User: An arginine sits in a loop at the site I'm studying on antibiotic biosynthesis monooxygenase, from a Gammaproteobacteria bacterium. How does this 93-residue minibinder engage it?

Target: MPIDADEEYSNAAVPKPHFAVVLVPARSRSRFSASCVEIFDSALSAMNHADPSNRKFAARVSGPSKSSEGQSIFYLLEWLDESP

Starting binder: HLSFIIDAFRDFRKNGLSSEEFIRELARRSGKSPEELLRKAEKGVEEGYIDLDFGSPDDIDNLFDFLVFIFPDENPYDILNILMSDEFQAILQ

A model of the two together, with the target as the first chain:
Amino acid sequence: MPIDADEEYSNAAVPKPHFAVVLVPARSRSRFSASCVEIFDSALSAMNHADPSNRKFAARVSGPSKSSEGQSIFYLLEWLDESP
Amino acid sequence: HLSFIIDAFRDFRKNGLSSEEFIRELARRSGKSPEELLRKAEKGVEEGYIDLDFGSPDDIDNLFDFLVFIFPDENPYDILNILMSDEFQAILQ
Repeated sequence: MPIDADEEYSNAAVPKPHFAVVLVPARSRSRFSASCVEIFDSALSAMNHADPSNRKFAARVSGPSKSSEGQSIFYLLEWLDESP
Repeated sequence: HLSFIIDAFRDFRKNGLSSEEFIRELARRSGKSPEELLRKAEKGVEEGYIDLDFGSPDDIDNLFDFLVFIFPDENPYDILNILMSDEFQAILQ
């Protein structure tokens, strides 16, 4: 299998969107290991659990997608913390 | 417990190591197979999950994503605390 079905992120499959809190140092990347992602039922719940001083940020994410090694990855849809 | 990451990254930056040499050093210091970690890293790059460009402070998320990917049994908060520590940040300068 030289190339899997996910060789480009914009491929046709649309993983489920979720509301989440994401652990990340600087928010410069758009994909996250599942171990850094905690899913919530709503945007409000995710935002209530955010803690930016500990690098935990509310977001909408899509996933999970499985790597060929079996690790689950989420992709950023949008950050929910808001200031412009 | 995870302070070996600081030592390995210091060698990487001060001695101009390649990403491969850095990964081998991480493996040795953590008791893991260098060949297995290299294979895992190569697959993660190929599939677009990680990026081995660790060369500047703006790349801190690349390093974080990599370390969480390569050490999946470690608590990501512990990895974050290493990267945000004063000792580690001094190496980035």

Advisor: All structures and outcomes here come from computation rather than experiment. That arginine, target R29, meets binder D51, D61, N62 and D65. Nearby, binder I60, F64, V68, P76 and L80 cover a nonpolar patch formed by target L23, P25 and C36. Each mutant is compared with the baseline, the best design so far.

User: Is binding stronger or weaker with D61W?

Advisor: Much weaker, by prediction. In binder helix 4, D61 hydrogen-bonds to the backbone of target A26, R27 and S28. Tryptophan yields no reliable pose, probably because its bulky ring cannot replace a small carboxylate against that loop.

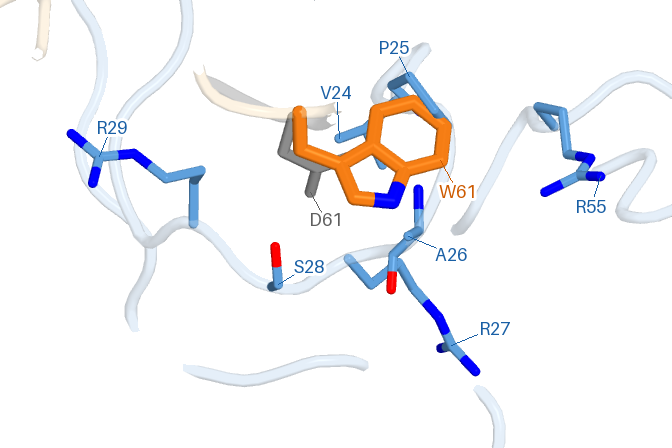
D61W is overlaid on the earlier pose near target A26, R27 and S28, with the old side chain gray, the new one orange and target residues blue. Only one of the repeated predictions is pictured each time, with dashes for its possible hydrogen bonds; a bond that most other predictions lack is treated as absent in the text.

User: Does K43L outperform the baseline?

Advisor: No, predicted binding is on par. K43, in helix 3, only grazes target S68 and E69. Leucine rests against E69 without evident benefit, so lysine stays.

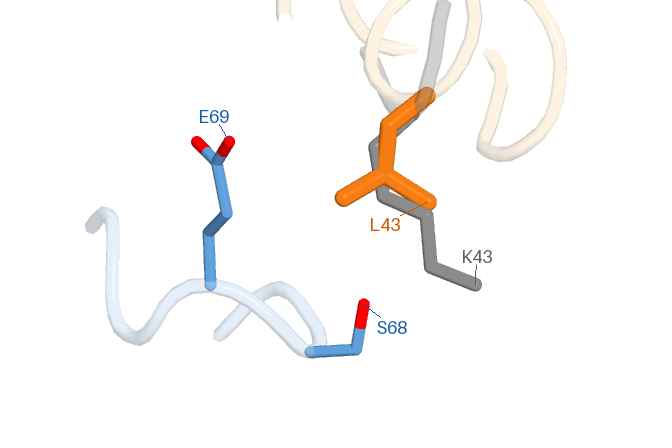
K43L is shown beside target S68 and E69.

User: Could D61E boost binding?

Advisor: No, it is predicted to reduce it. Glutamate keeps the charge, but the complex becomes uncertain. Its extra carbon may push the carboxylate out of register with the target loop's backbone.

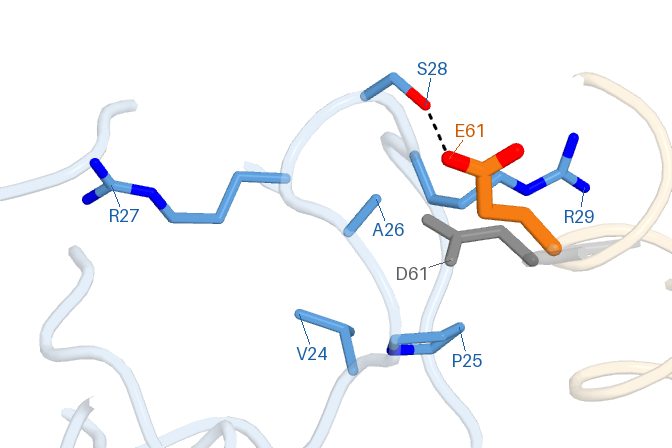
D61E is shown with target A26, R27, S28 and R29.

User: Does F64Y make the binder less sticky?

Advisor: Yes, far less in the model. F64, in helix 4, lies against target L23, P25 and C36. Tyrosine gives no dependable placement, plausibly because burying a hydroxyl in that nonpolar patch is costly.

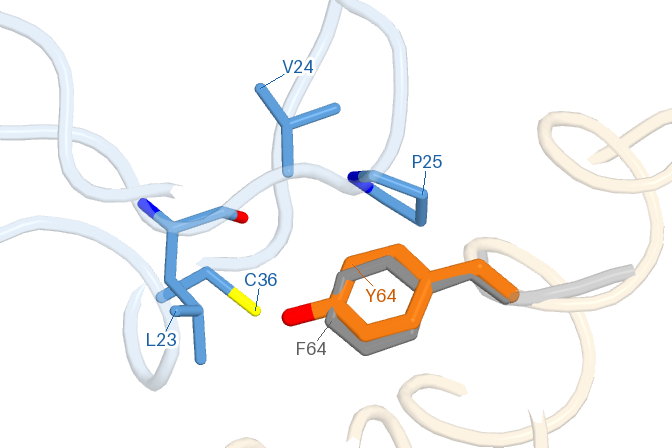
F64Y is overlaid on the earlier pose near target L23, P25 and C36.

User: Stronger or weaker for Y77I/M84W?

Advisor: Predicted binding is much weaker. In helix 5, Y77 contacts target L23, while M84 skims target P25 and R55. No convincing complex emerges. Losing one ring or crowding in another could be responsible, but the pair doesn't separate them.

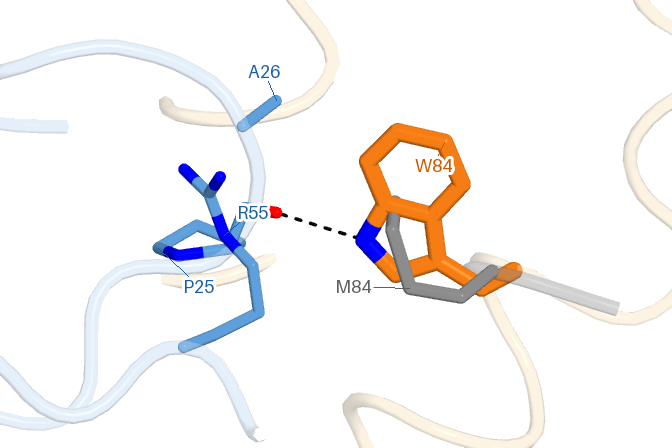
M84W is shown near target P25, A26 and R55.

User: Does D61E/Y77E beat the baseline?

Advisor: No, it is computed to bind about equally. Binder E61 keeps a hydrogen bond to target S28 but loses those to the loop's backbone. Binder E77 still touches target L23 and adds a salt bridge to target K56. Since D61E alone hurts, Y77E seems to compensate. The starting design remains the baseline.

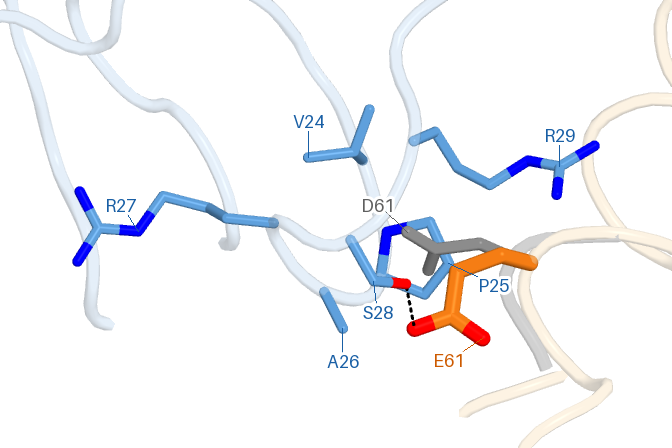
D61E is shown against target A26, S28 and R29.

User: Could P76H improve affinity?

Advisor: No, expected affinity falls. P76, in helix 5, fits against target S35 and C36. Histidine leaves the docking unresolved, perhaps because a larger, polar ring suits that spot poorly.

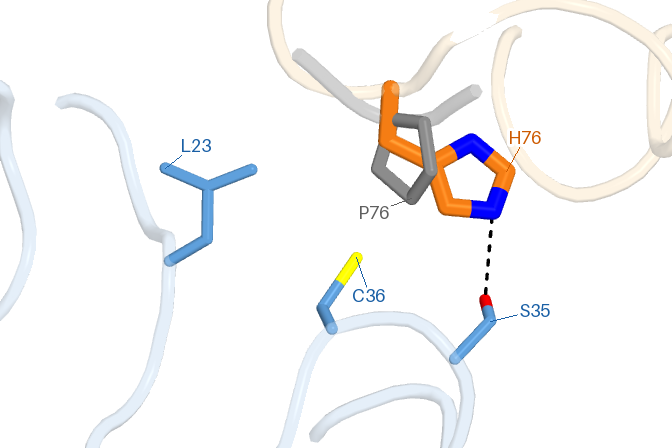
P76H is shown with target L23, S35 and C36.

User: Is the D51P mutant less sticky?

Advisor: Yes, by prediction. The binder's loop residue D51 forms a salt bridge with target R29. Proline removes the charge and restricts the backbone, and either might explain why no clear pose appears.

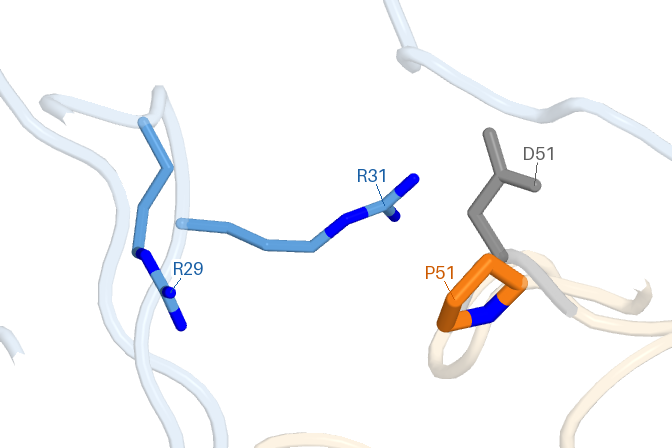
D51P is shown near target R29 and R31.

User: Which word fits D65E, stronger or weaker?

Advisor: Stronger, in the model. D65, in helix 4, forms a salt bridge with target R29. Glutamate gives that up but still lies against R29, and its extra length apparently lets it hydrogen-bond to the backbone of target S33. Binder F64 also gains contact with target V24. D65E joins the baseline.

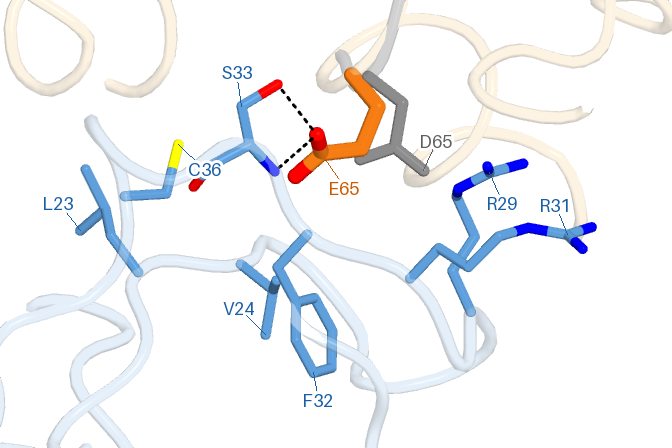
D65E is shown with target V24, R29 and S33.

User: Is it fair to say K43S/E65P outperforms that baseline?

Advisor: No, predicted binding is comparable. Binder S43 keeps lysine's contact with target E69 and adds a hydrogen bond to target S68, while binder Y49 gains contacts with target R31 and Y75. However, binder P65 loses the bond to target S33, and binder D61 lets go of target A26 and R27. Gains and losses may cancel, and neither change is kept.

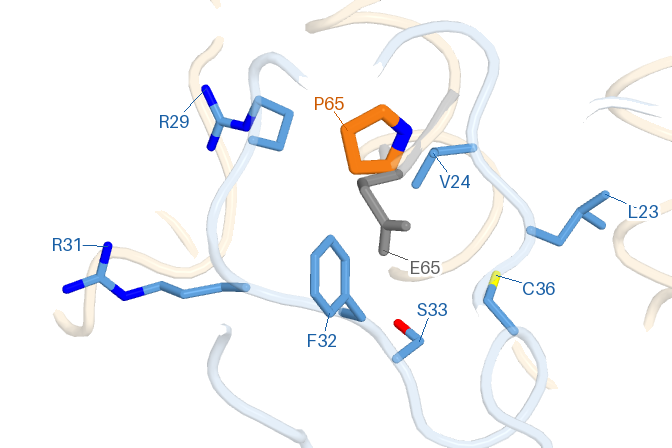
E65P is shown beside target R29, F32 and S33.

User: Could V68S strengthen binding?

Advisor: No, it is expected to weaken it greatly. V68, in helix 4, covers target C36. With serine there is no trustworthy pose, suggesting that this contact needs a nonpolar side chain.

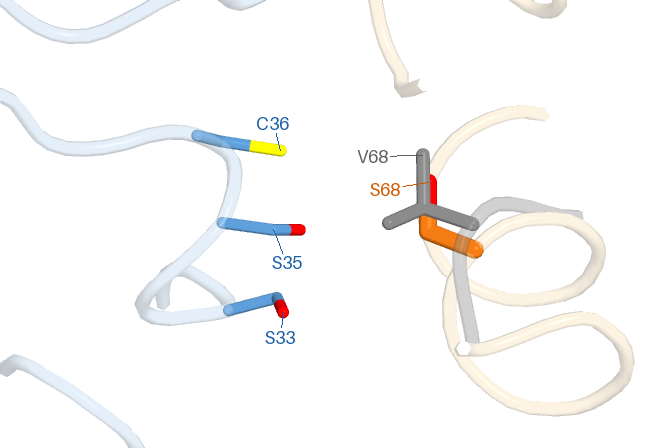
V68S is shown with target S33, S35 and C36.

User: Does G55N cost any stickiness?

Advisor: No, the binder is predicted to become stickier. Neither glycine nor asparagine at this loop position touches the target consistently, so contacts don't explain the gain. G55N is carried forward with D65E.

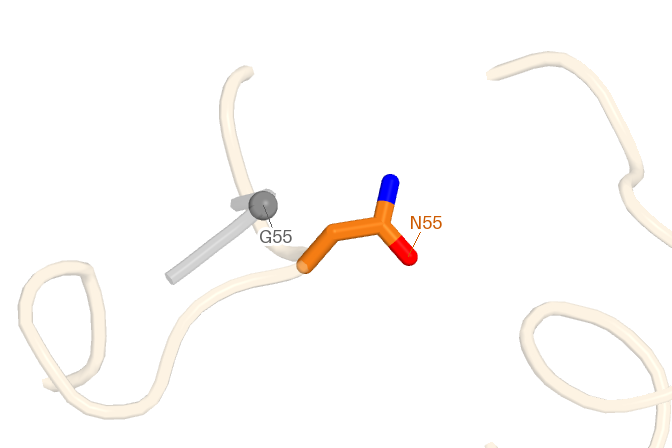
G55N is shown with no target residue close enough to draw.

User: Is Y49R/Y77E stronger or weaker?

Advisor: Much stronger, as modelled. The binder's loop residue Y49 rests on target S67 and I73, with a backbone hydrogen bond to target R29. Arginine keeps that bond and the I73 contact, and adds hydrogen bonds to target S33 and S67 and the backbone of E69 and Q71. Its branched donor group seems well suited to these oxygen-rich surroundings.

Binder E77 turns tyrosine's simple contact with target K56 into a salt bridge while still touching target L23. Elsewhere, binder E47 gains a hydrogen bond to target S67, and binder K40 and F69 meet target E69, with F69 leaving target Q71. Both changes enter the baseline, though their separate shares are unknown.

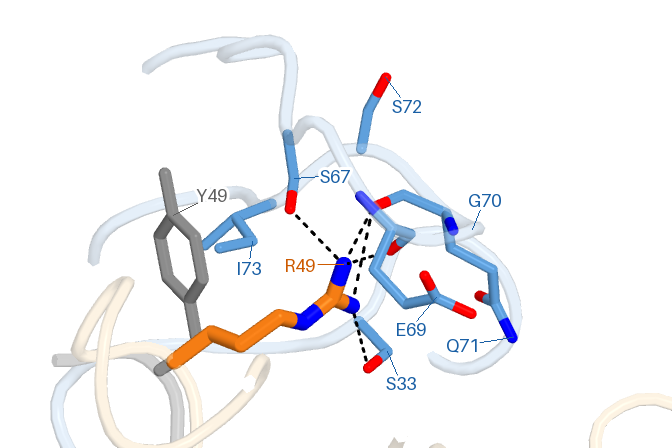
Y49R is shown among target S33, S67, E69, Q71 and I73.

User: Does E65D do better than this baseline?

Advisor: No, its predicted binding is far worse. Binder E65 now lies along target R29 and F32 and hydrogen-bonds to both the backbone and side chain of target S33. Aspartate instead forms a salt bridge with target R31, and binder R49's backbone bond shifts from R29 to R31. The shorter acid apparently cannot reach S33.

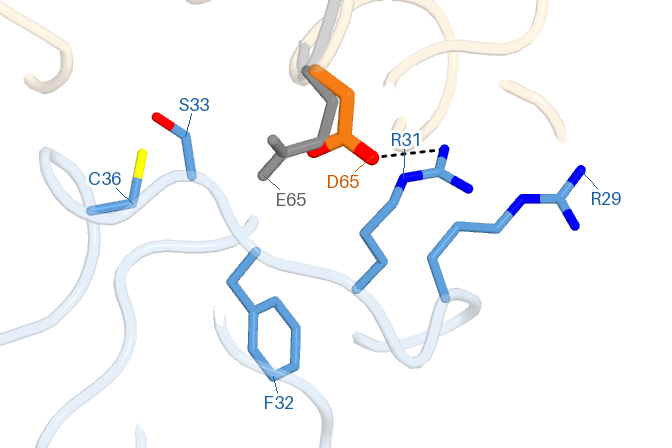
E65D is shown with target R29, R31, F32 and S33.

User: Could D58R/E65D raise affinity?

Advisor: No, computed affinity drops sharply. Binder loop position 58 only brushes target S28 with either side chain. Binder D65 pairs with target R29 but loses target F32 and S33, which probably explains the drop, given the result for E65D alone.

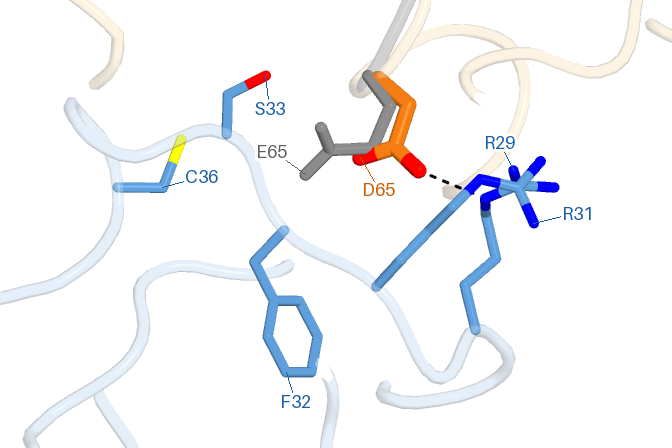
E65D is shown near target R29, F32 and S33.

User: Does D58R alone make the binder less sticky?

Advisor: No, it is predicted to be about equally sticky. Arginine, like aspartate, hardly reaches target S28. This points to E65D as the harmful half of the pair. D58R is not kept.

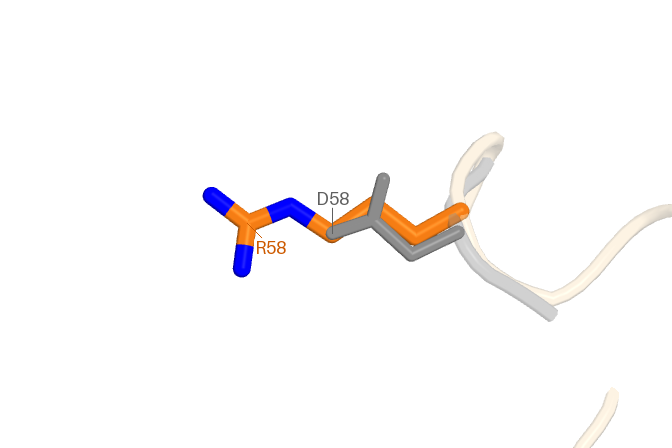
D58R is shown with no target residue near enough to draw.

User: Stronger or weaker with N62D/L80W?

Advisor: Much weaker, the prediction says. N62, in helix 4, hydrogen-bonds to target R29, and L80, in helix 5, nestles against target L23, P25 and R55. The mutant has no settled pose. Tryptophan may be too large, or another acid may repel the binder's nearby carboxylates, but neither change is isolated.

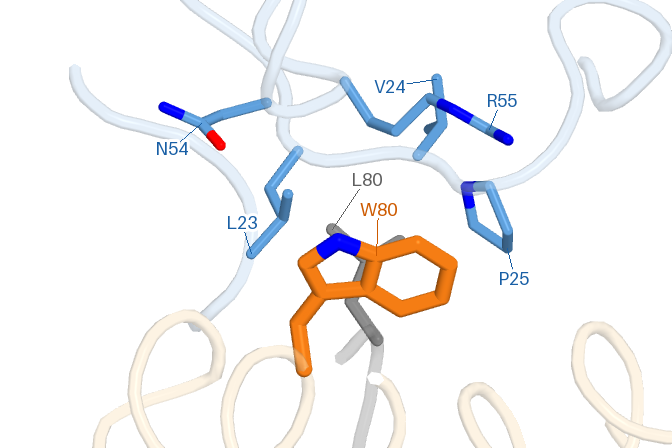
L80W is shown with target L23, P25 and R55.

User: Which design is best overall?

Advisor: The one carrying Y49R/G55N/D65E/Y77E, which has a confidently modelled interface and is predicted to bind far better than the start.

Final binder: HLSFIIDAFRDFRKNGLSSEEFIRELARRSGKSPEELLRKAEKGVEEGRIDLDFNSPDDIDNLFEFLVFIFPDENPEDILNILMSDEFQAILQ

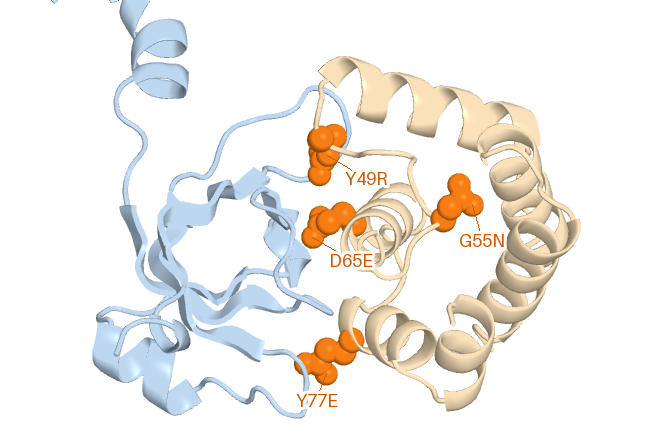
The final complex shows the target in pale blue and the binder in pale orange, with side chains that differ from the start as orange spheres.

User: What does this target want from a binder?

Advisor: The predictions favor nonpolar cover for target L23, P25 and C36, supplied by binder F64, V68, P76 and L80. Around target R29, they favor acids of particular lengths: binder D51 for the salt bridge, short D61 for the loop's backbone, and longer E65 to reach target S33. They also favor binder R49, donating hydrogen bonds to the target loop from S67 to Q71, together with binder E77 beside target K56. Asparagine at binder position 55 helps for reasons the contacts don't reveal.

The predictions argue against polar replacements at binder positions 64, 68 and 76, extra bulk at 61, proline at 51, aspartate at 65, and the pairs Y77I/M84W and N62D/L80W. Even a swap that preserves charge deserves caution, because reach appears to matter here too.